# Fitting a nanobody to an exposed strand

An exposed strand poses a particular chemical problem: its backbone offers hydrogen bonds only to a partner that lies close and in register, so the partner's side chains must fit around that pairing. Here, on a ribonuclease H1 N-terminal domain-containing protein from an unclassified Peniophora, the strand is glycine-rich and flanked by hydrophobic and charged residues.

All structures and binding outcomes below are computed predictions, not measurements.

Target sequence: MTQDSTTSVPPPGFFVGRDGKFVPKGTDQYVAYGVRRGKRGTRVVATHGAMIADTAGVSGAVGKGFDSTAEAQEWCDSFILSENARRIASLRAEVDDLVVELAAARSRM

Starting nanobody: EVQLVESGGRLVRTGGSLRLSCAASGRTLSDYNFGWFRQAPGKEREVVAAIRWSDGSTWHADFVKGRFTISRDNAKNTVYLQMNSLKPEDTAVYYCAAMVIDDDRGFRSYWGQGTQVTVSS

The two are predicted to dock like this:
């Protein structure tokens, strides 16, 4: 299958190996691929097949193709930074809550 | 976030028929496209058929065209795969997936656990 989008109703929401356009004979359409929260975490991979292998069966995983490895790396790095920032904020909130609980417990003595 | 549970996979003879079900739960199912994928031992997972939840539009891979039909039951939040004229090469674990696609470059997906279909000679 090479292309199905011009003669039939394409799968409007599916990118699995076909990009909305069917990729003939396993040929990759992009220079690099990014994976977020895949089987092996967030990382850049070189081929469409590697991106599919990392995302298939992993709920919440995201895959995306890029015209350069640098763009793929930036996309992955920005996610890691954002995820770490949210984790830090969540931990700070938890610590703040425990401080309040401790103060309340002490005041009852 | 969407949770998916497949059922209906079993052993059938060549030429037989089988219907797979995928029960979906979660908010805003209408935002998702659903699909059936399969993976045979030693092979990569491949897309079989897809359906857009919101309007029911469908797509089928050429290797199953005329034999398999994807459908949905809106009232039961369930996606089906009707498989007819089964062949030994259809033997695989069949997975249901839900996908939100950003553009022609990217997607986010949710997956079920899979259901085994075995087609005997």
């Amino acid at each position: 299958m090479t292309q199905d989008s011009t003669t039939s109703v394409p799968p409007p929401g599916f990118f699995v190996g076909r990009d909305g356009k069917f990729v003939p004979k396993g040929t990759d359409q992009y220079v690099a691929y990014g994976v977020r929260r895949g089987k092996r975490g967030t990382r850049v991979v070189a081929t469409h097949g590697a991106m599919i292998a990392d995302t298939a069966g992993v709920s919440g995983a995201v895959g995306k193709g890029f015209d350069s490895t640098a763009e793929a790396q930036e996309w992955c790095d920005s996610f890691i930074l954002s995820e770490n920032a949210r984790r830090i904020a969540s931990l700070r909130a938890e610590v703040d809550d425990l401080v309040v609980e401790l103060a309340a417990a002490r005041s009852r003595m | 976030e969407v949770q998916l549970v497949e059922s209906g996979g079993r052993l059938v003879r060549t030429g037989g028929s089988l219907r797979l079900s995928c029960a979906a739960s979660g908010r805003t199912l209408s935002d998702y496209n659903f699909g059936w994928f399969r993976q045979a031992p030693g092979k990569e997972r491949e897309v079989v058929a897809a359906i857009r939840w919101s309007d029911g539009s469908t797509w089928h891979a050429d290797f199953v065209k005329g034999r398999f039909t994807i459908s949905r039951d809106n009232a039961k939040n369930t996606v089906y795969l009707q498989m007819n004229s089964l062949k030994p090469e259809d033997t695989a674990v069949y997975y249901c997936a839900a996908m939100v696609i950003d553009d022609d470059r990217g997607f986010r997906s949710y997956w079920g656990q899979g259901t085994q279909v075995t087609v005997s000679s």

Numbering is sequential along each chain, not by antibody convention. The nanobody's third binding loop, CDR3, pairs its backbone with target Gly60, Ala61 and Gly63 through Phe107 and Ser109. Each candidate is made from, and compared with, the incumbent, the best design so far.

## G106H

The G106H change seems to hurt predicted binding badly. In CDR3, Gly106 grazes target Gly63 and Lys64; with histidine, the nanobody cannot be placed reliably. A bulky ring beside Phe107 may obstruct the backbone pairing.

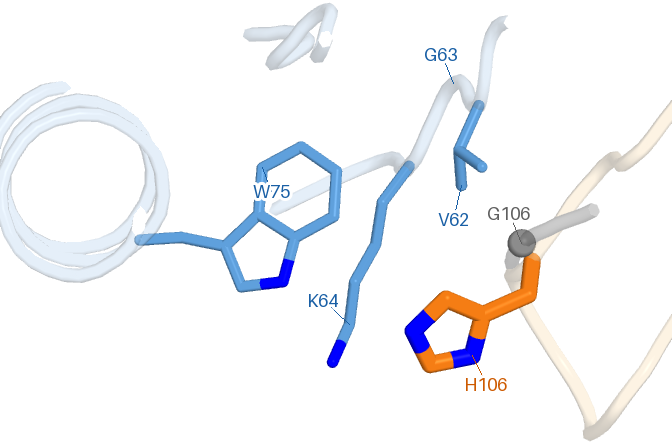
G106H, with the old side chain gray, the new one orange, and target Val62, Gly63, Lys64 and Trp75 blue. These views use one predicted model apiece and draw its polar contacts as dashes; a bond that most other predictions lack is treated as absent in the text.

## D104E/R108F

Against the incumbent, D104E/R108F loses heavily on predicted affinity. In CDR3, Asp104 has no steady partner, while Arg108 lies against target Gly60 and Val62. The candidate has no dependable pose. Replacing flexible arginine with a rigid ring is a plausible cause, but neither change is isolated.

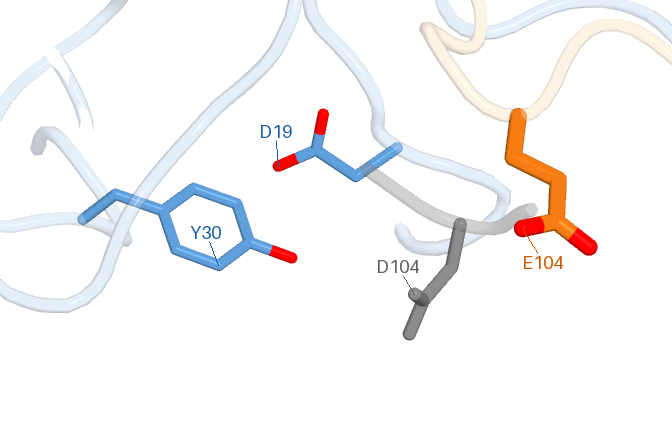
D104E overlaid on the earlier pose, with target Asp19 and Tyr30.

## R105N/Y110W

Upon R105N/Y110W, the complex is predicted to form about as readily. At CDR3 position 105, the shorter, neutral asparagine retains target Tyr30 but gives up Lys64 and a salt bridge to Asp67. Binder Trp110 keeps target Ser59 but loses Gly60, and the pose shifts. These losses leave the tie unexplained; the incumbent stays.

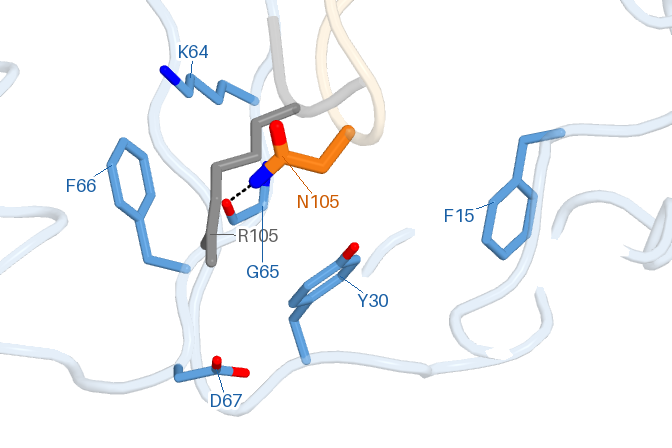
R105N with target Tyr30, Lys64 and Asp67.

## I101Y

As a result of I101Y, predicted affinity decreases sharply. Ile101 in CDR3 rests on target Phe15, whereas the tyrosine candidate finds no convincing placement. The space may not accommodate a larger ring with a polar tip.

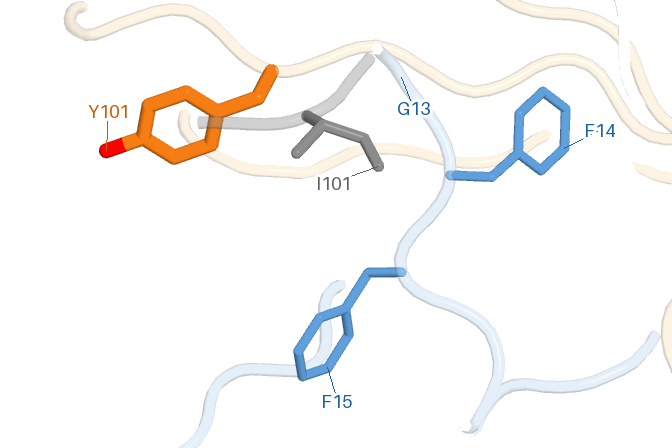
I101Y overlaid on the earlier pose, with target Gly13, Phe14 and Phe15.

## M99L/R108A

The modelled interface for M99L/R108A is likely worse than the incumbent's. In CDR3, Met99 meets target Phe14 and Arg108 covers target Gly60 and Val62; afterwards the pose is uncertain. Leucine's branching, alanine's smaller surface, or both could be responsible.

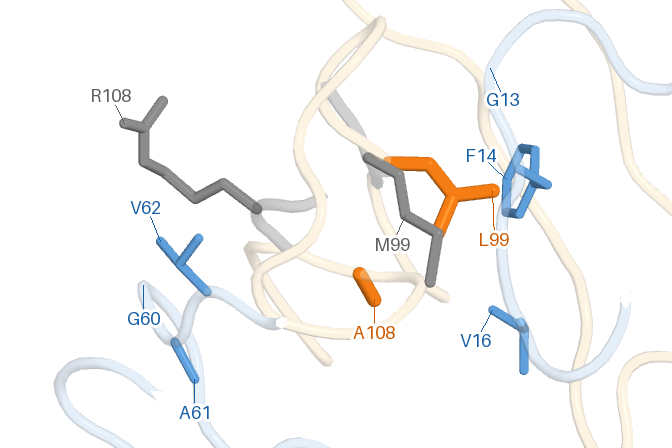
M99L/R108A overlaid on the earlier pose, with target Phe14, Gly60 and Val62.

## I101L

The I101L change seems to help predicted binding. Moving the branch point costs this CDR3 residue its contact with target Phe15, leaving no steady partner. However, the pose shifts and binder Val47 reaches target Pro11, so the benefit may be indirect. This candidate becomes the incumbent.

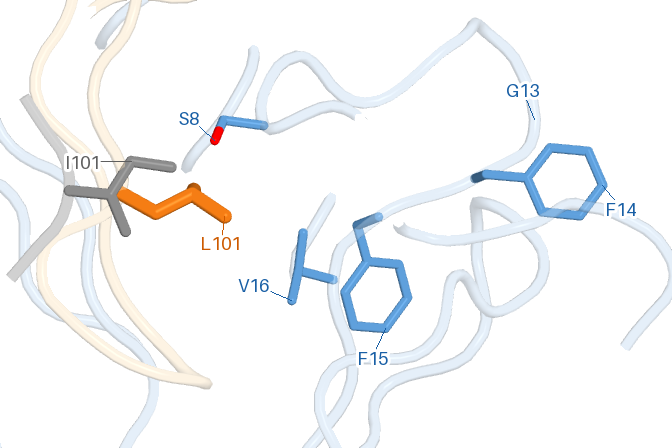
I101L with target Phe14, Phe15 and Val16.

## R108K

Against the incumbent, R108K roughly ties on predicted affinity and is not kept. Lysine lies against target Gly60 and Val62 as arginine does, suggesting that either long, flexible, positive side chain suits this CDR3 position.

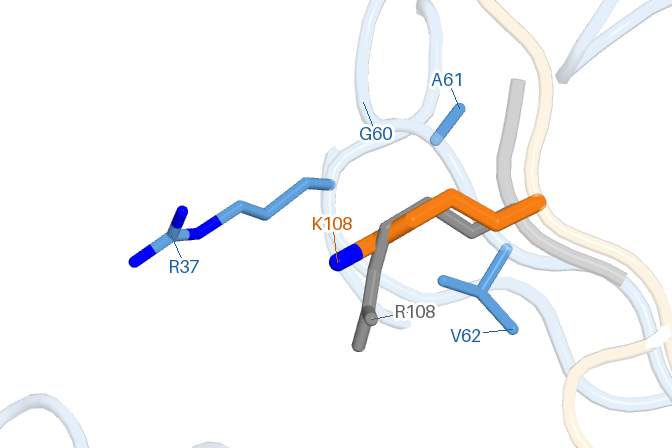
R108K with target Gly60, Ala61 and Val62.

## R105Y

Upon R105Y, the complex is predicted to form less readily. Binder Arg105 contacts target Tyr30 and Lys64, hydrogen-bonds to Gly65's backbone and pairs with Asp67's charge. Neutral tyrosine only brushes target Val16 and Lys64. Binder Glu44 also loses its salt bridge to target Lys25. A new hydrogen bond from binder Arg108 to target Gly60 apparently cannot compensate.

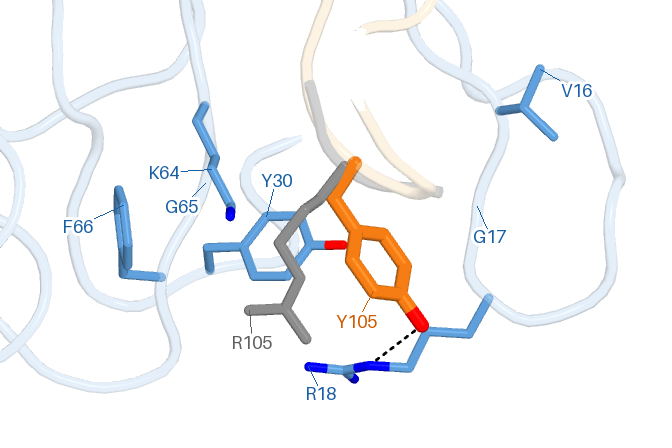
R105Y with target Val16, Tyr30, Lys64 and Gly65.

## D103F

As a result of D103F, expected affinity falls steeply. Asp103 in CDR3 forms a salt bridge with target Lys64; with phenylalanine, no reliable pose emerges. A large hydrophobic ring probably suits this charged neighbourhood poorly.

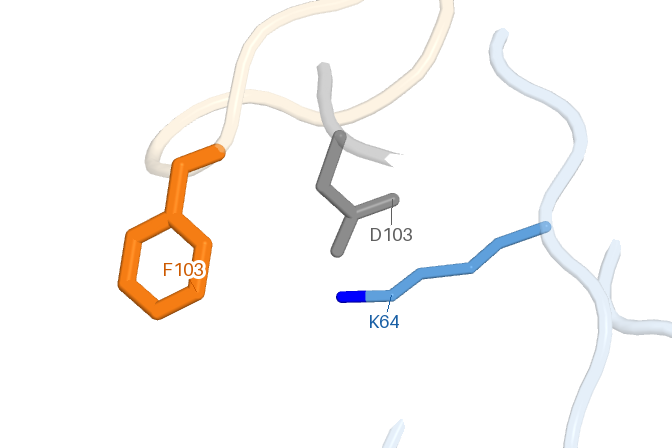
D103F overlaid on the earlier pose, with target Lys64.

## W59F

The computed interface for W59F is likely on a par with the incumbent's, so Trp59 stays. This CDR2 tryptophan sits against target Pro11, while the smaller phenylalanine just skims Val9. Binder Asp103 loses its salt bridge, perhaps offset by binder Arg52 hydrogen-bonding to target Ser8 and binder Phe107 meeting target Phe15.

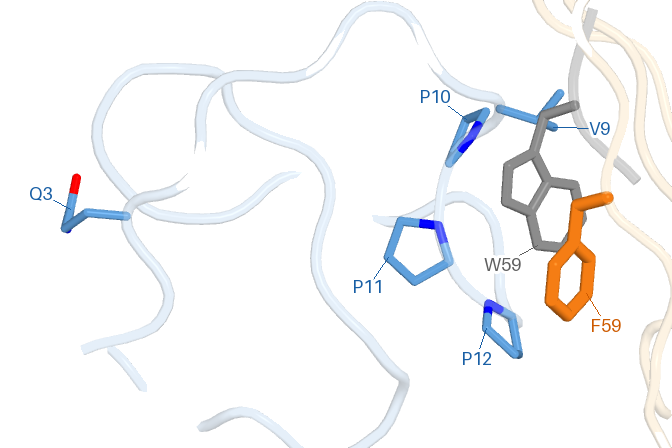
W59F with target Val9, Pro10 and Pro11.

## M99I/G106S

The M99I/G106S changes seem to help modelled binding. Binder Met99 only grazes target Val9 and Pro10, whereas isoleucine settles against Pro12. Binder Ser106 firms up glycine's slight contact with target Lys64, although binder Arg108 leaves target Gly60. Closer packing at either CDR3 position could explain the gain, and both changes carry forward.

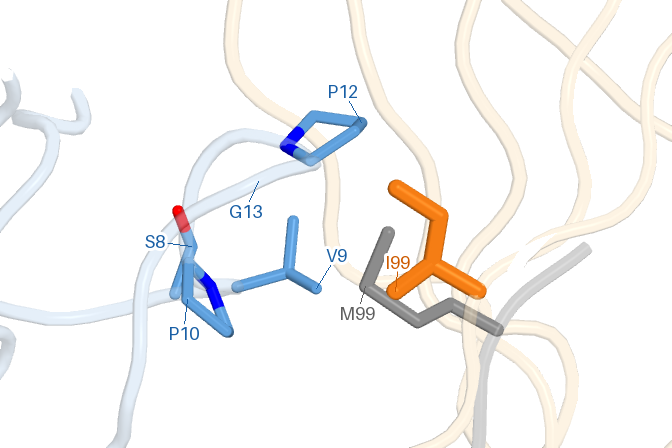
M99I with target Val9, Pro10 and Pro12.

## D102L

Against the incumbent, D102L wins on predicted affinity and is kept. Asp102 in CDR3 hardly reaches target Val62, but leucine packs against it, plausibly because a hydrocarbon suits valine better than a carboxylate does. Binder Asn33, Arg45 and Ala50 also gain contacts with target Pro12, Ala56 and Pro11, respectively.

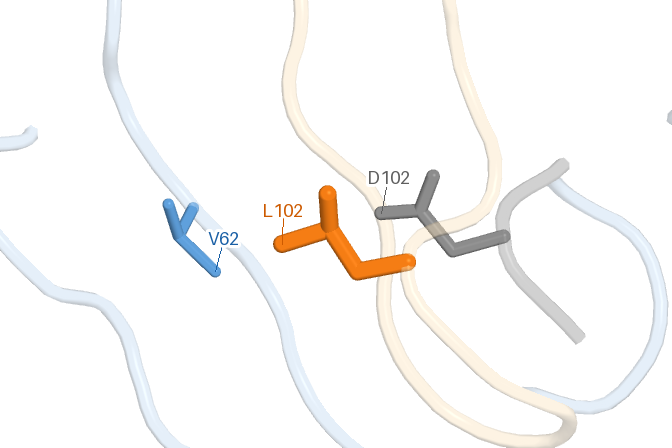
D102L with target Val62.

## R52L/Y110T

Upon R52L/Y110T, the complex is expected to form less readily. CDR2 position 52 loses a faint contact with target Pro12. In CDR3, Tyr110 covers target Ser59 and Gly60, while threonine merely brushes Ser59. Binder Trp111 also loses its hydrogen bond to target Thr55. The missing ring may matter more, but the pair cannot establish that.

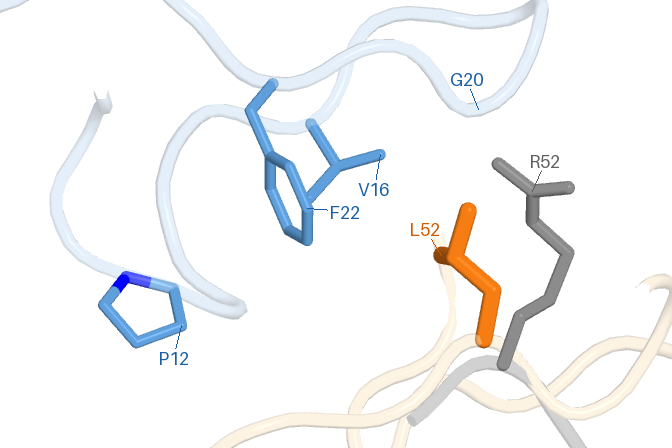
R52L with target Pro12, Val16 and Phe22.

## R52K

With R52K, predicted affinity holds, and the incumbent stays. Lysine preserves the charge in CDR2 and trades a glancing contact with target Pro12 for packing against Val9. Binder Asn33 loses target Pro12, possibly cancelling any gain.

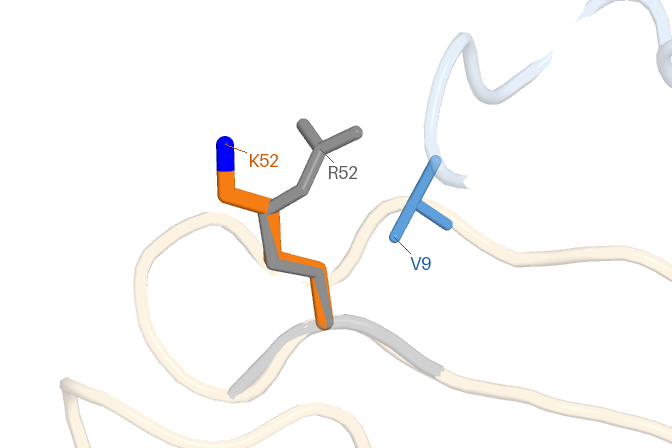
R52K with target Val9, the old binder overlaid on the new pose.

## R105K

The modelled interface for R105K likely matches the incumbent's, so arginine remains. Although the pose shifts, lysine preserves the packing with target Tyr30 and Lys64, the backbone bond to Gly65 and the salt bridge to Asp67. Similar reach and charge seem sufficient.

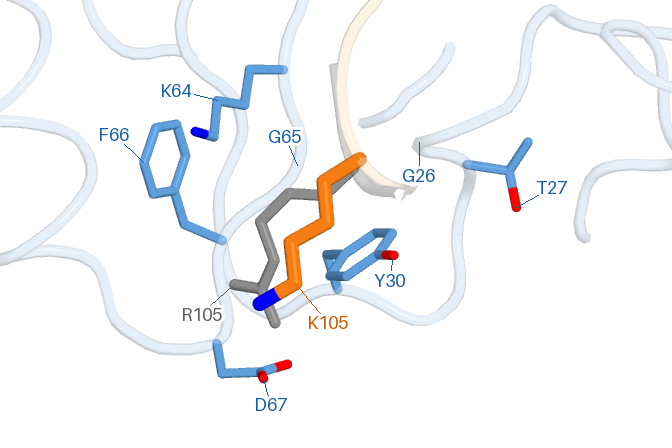
R105K with target Tyr30, Lys64, Gly65 and Asp67.

## R108Y

As a result of R108Y, predicted affinity drops greatly. Tyrosine keeps target Val62 but loses Gly60. Binder Ala50 and Leu102 lose their packing with target Pro11 and Val62, and binder Trp111 its hydrogen bond to target Thr55. A rigid ring here may unsettle the wider interface.

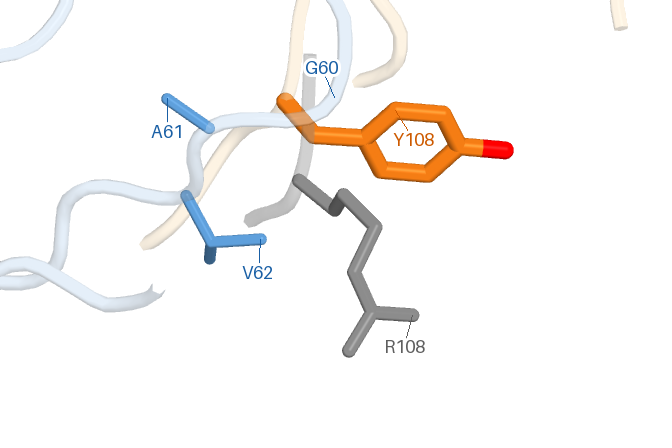
R108Y with target Gly60, Ala61 and Val62.

## What this target wants

The best design carries M99I/I101L/D102L/G106S. Its interface is confidently modelled, and its predicted binding ranks far above the start's.

Final nanobody: EVQLVESGGRLVRTGGSLRLSCAASGRTLSDYNFGWFRQAPGKEREVVAAIRWSDGSTWHADFVKGRFTISRDNAKNTVYLQMNSLKPEDTAVYYCAAIVLLDDRSFRSYWGQGTQVTVSS

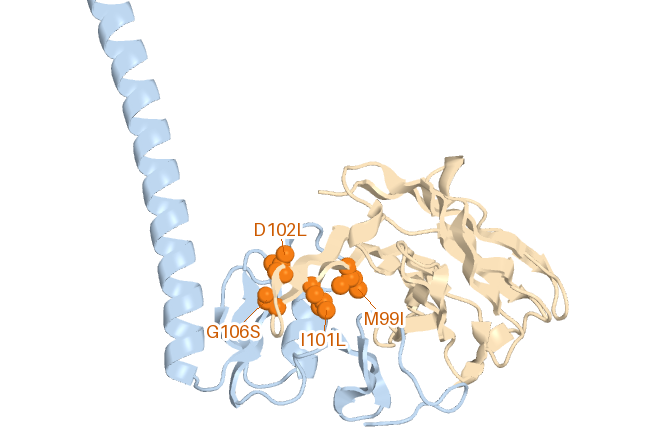
The final complex, with the target pale blue, the binder pale orange and side chains differing from the start as orange spheres.

The predictions favor a CDR3 that pairs with the target's strand through the backbones of Arg105, Phe107 and Ser109. Binder Phe107 also meets the target helix at Met51, Ile52 and Thr55, framework Trp111 covers target Ala56 to Ser59, and framework Phe37 meets target Phe14, though these three aromatics are never varied.

Around that core, the favored binder has aliphatic side chains: leucine at 101, leucine at 102 against target Val62, and isoleucine at 99, which ends up against target Phe14 and is supported only jointly with serine at 106. Arginine or lysine suits 52, 105 and 108, although asparagine at 105 ties in a paired change. Either tryptophan or phenylalanine serves at 59, and Asp103 and an aromatic at 110 appear worth retaining.

The predictions disfavor new rings within CDR3: those tried at 101, 103, 105, 106 and 108 all fare worse, suggesting that this strand rewards close fit over added bulk.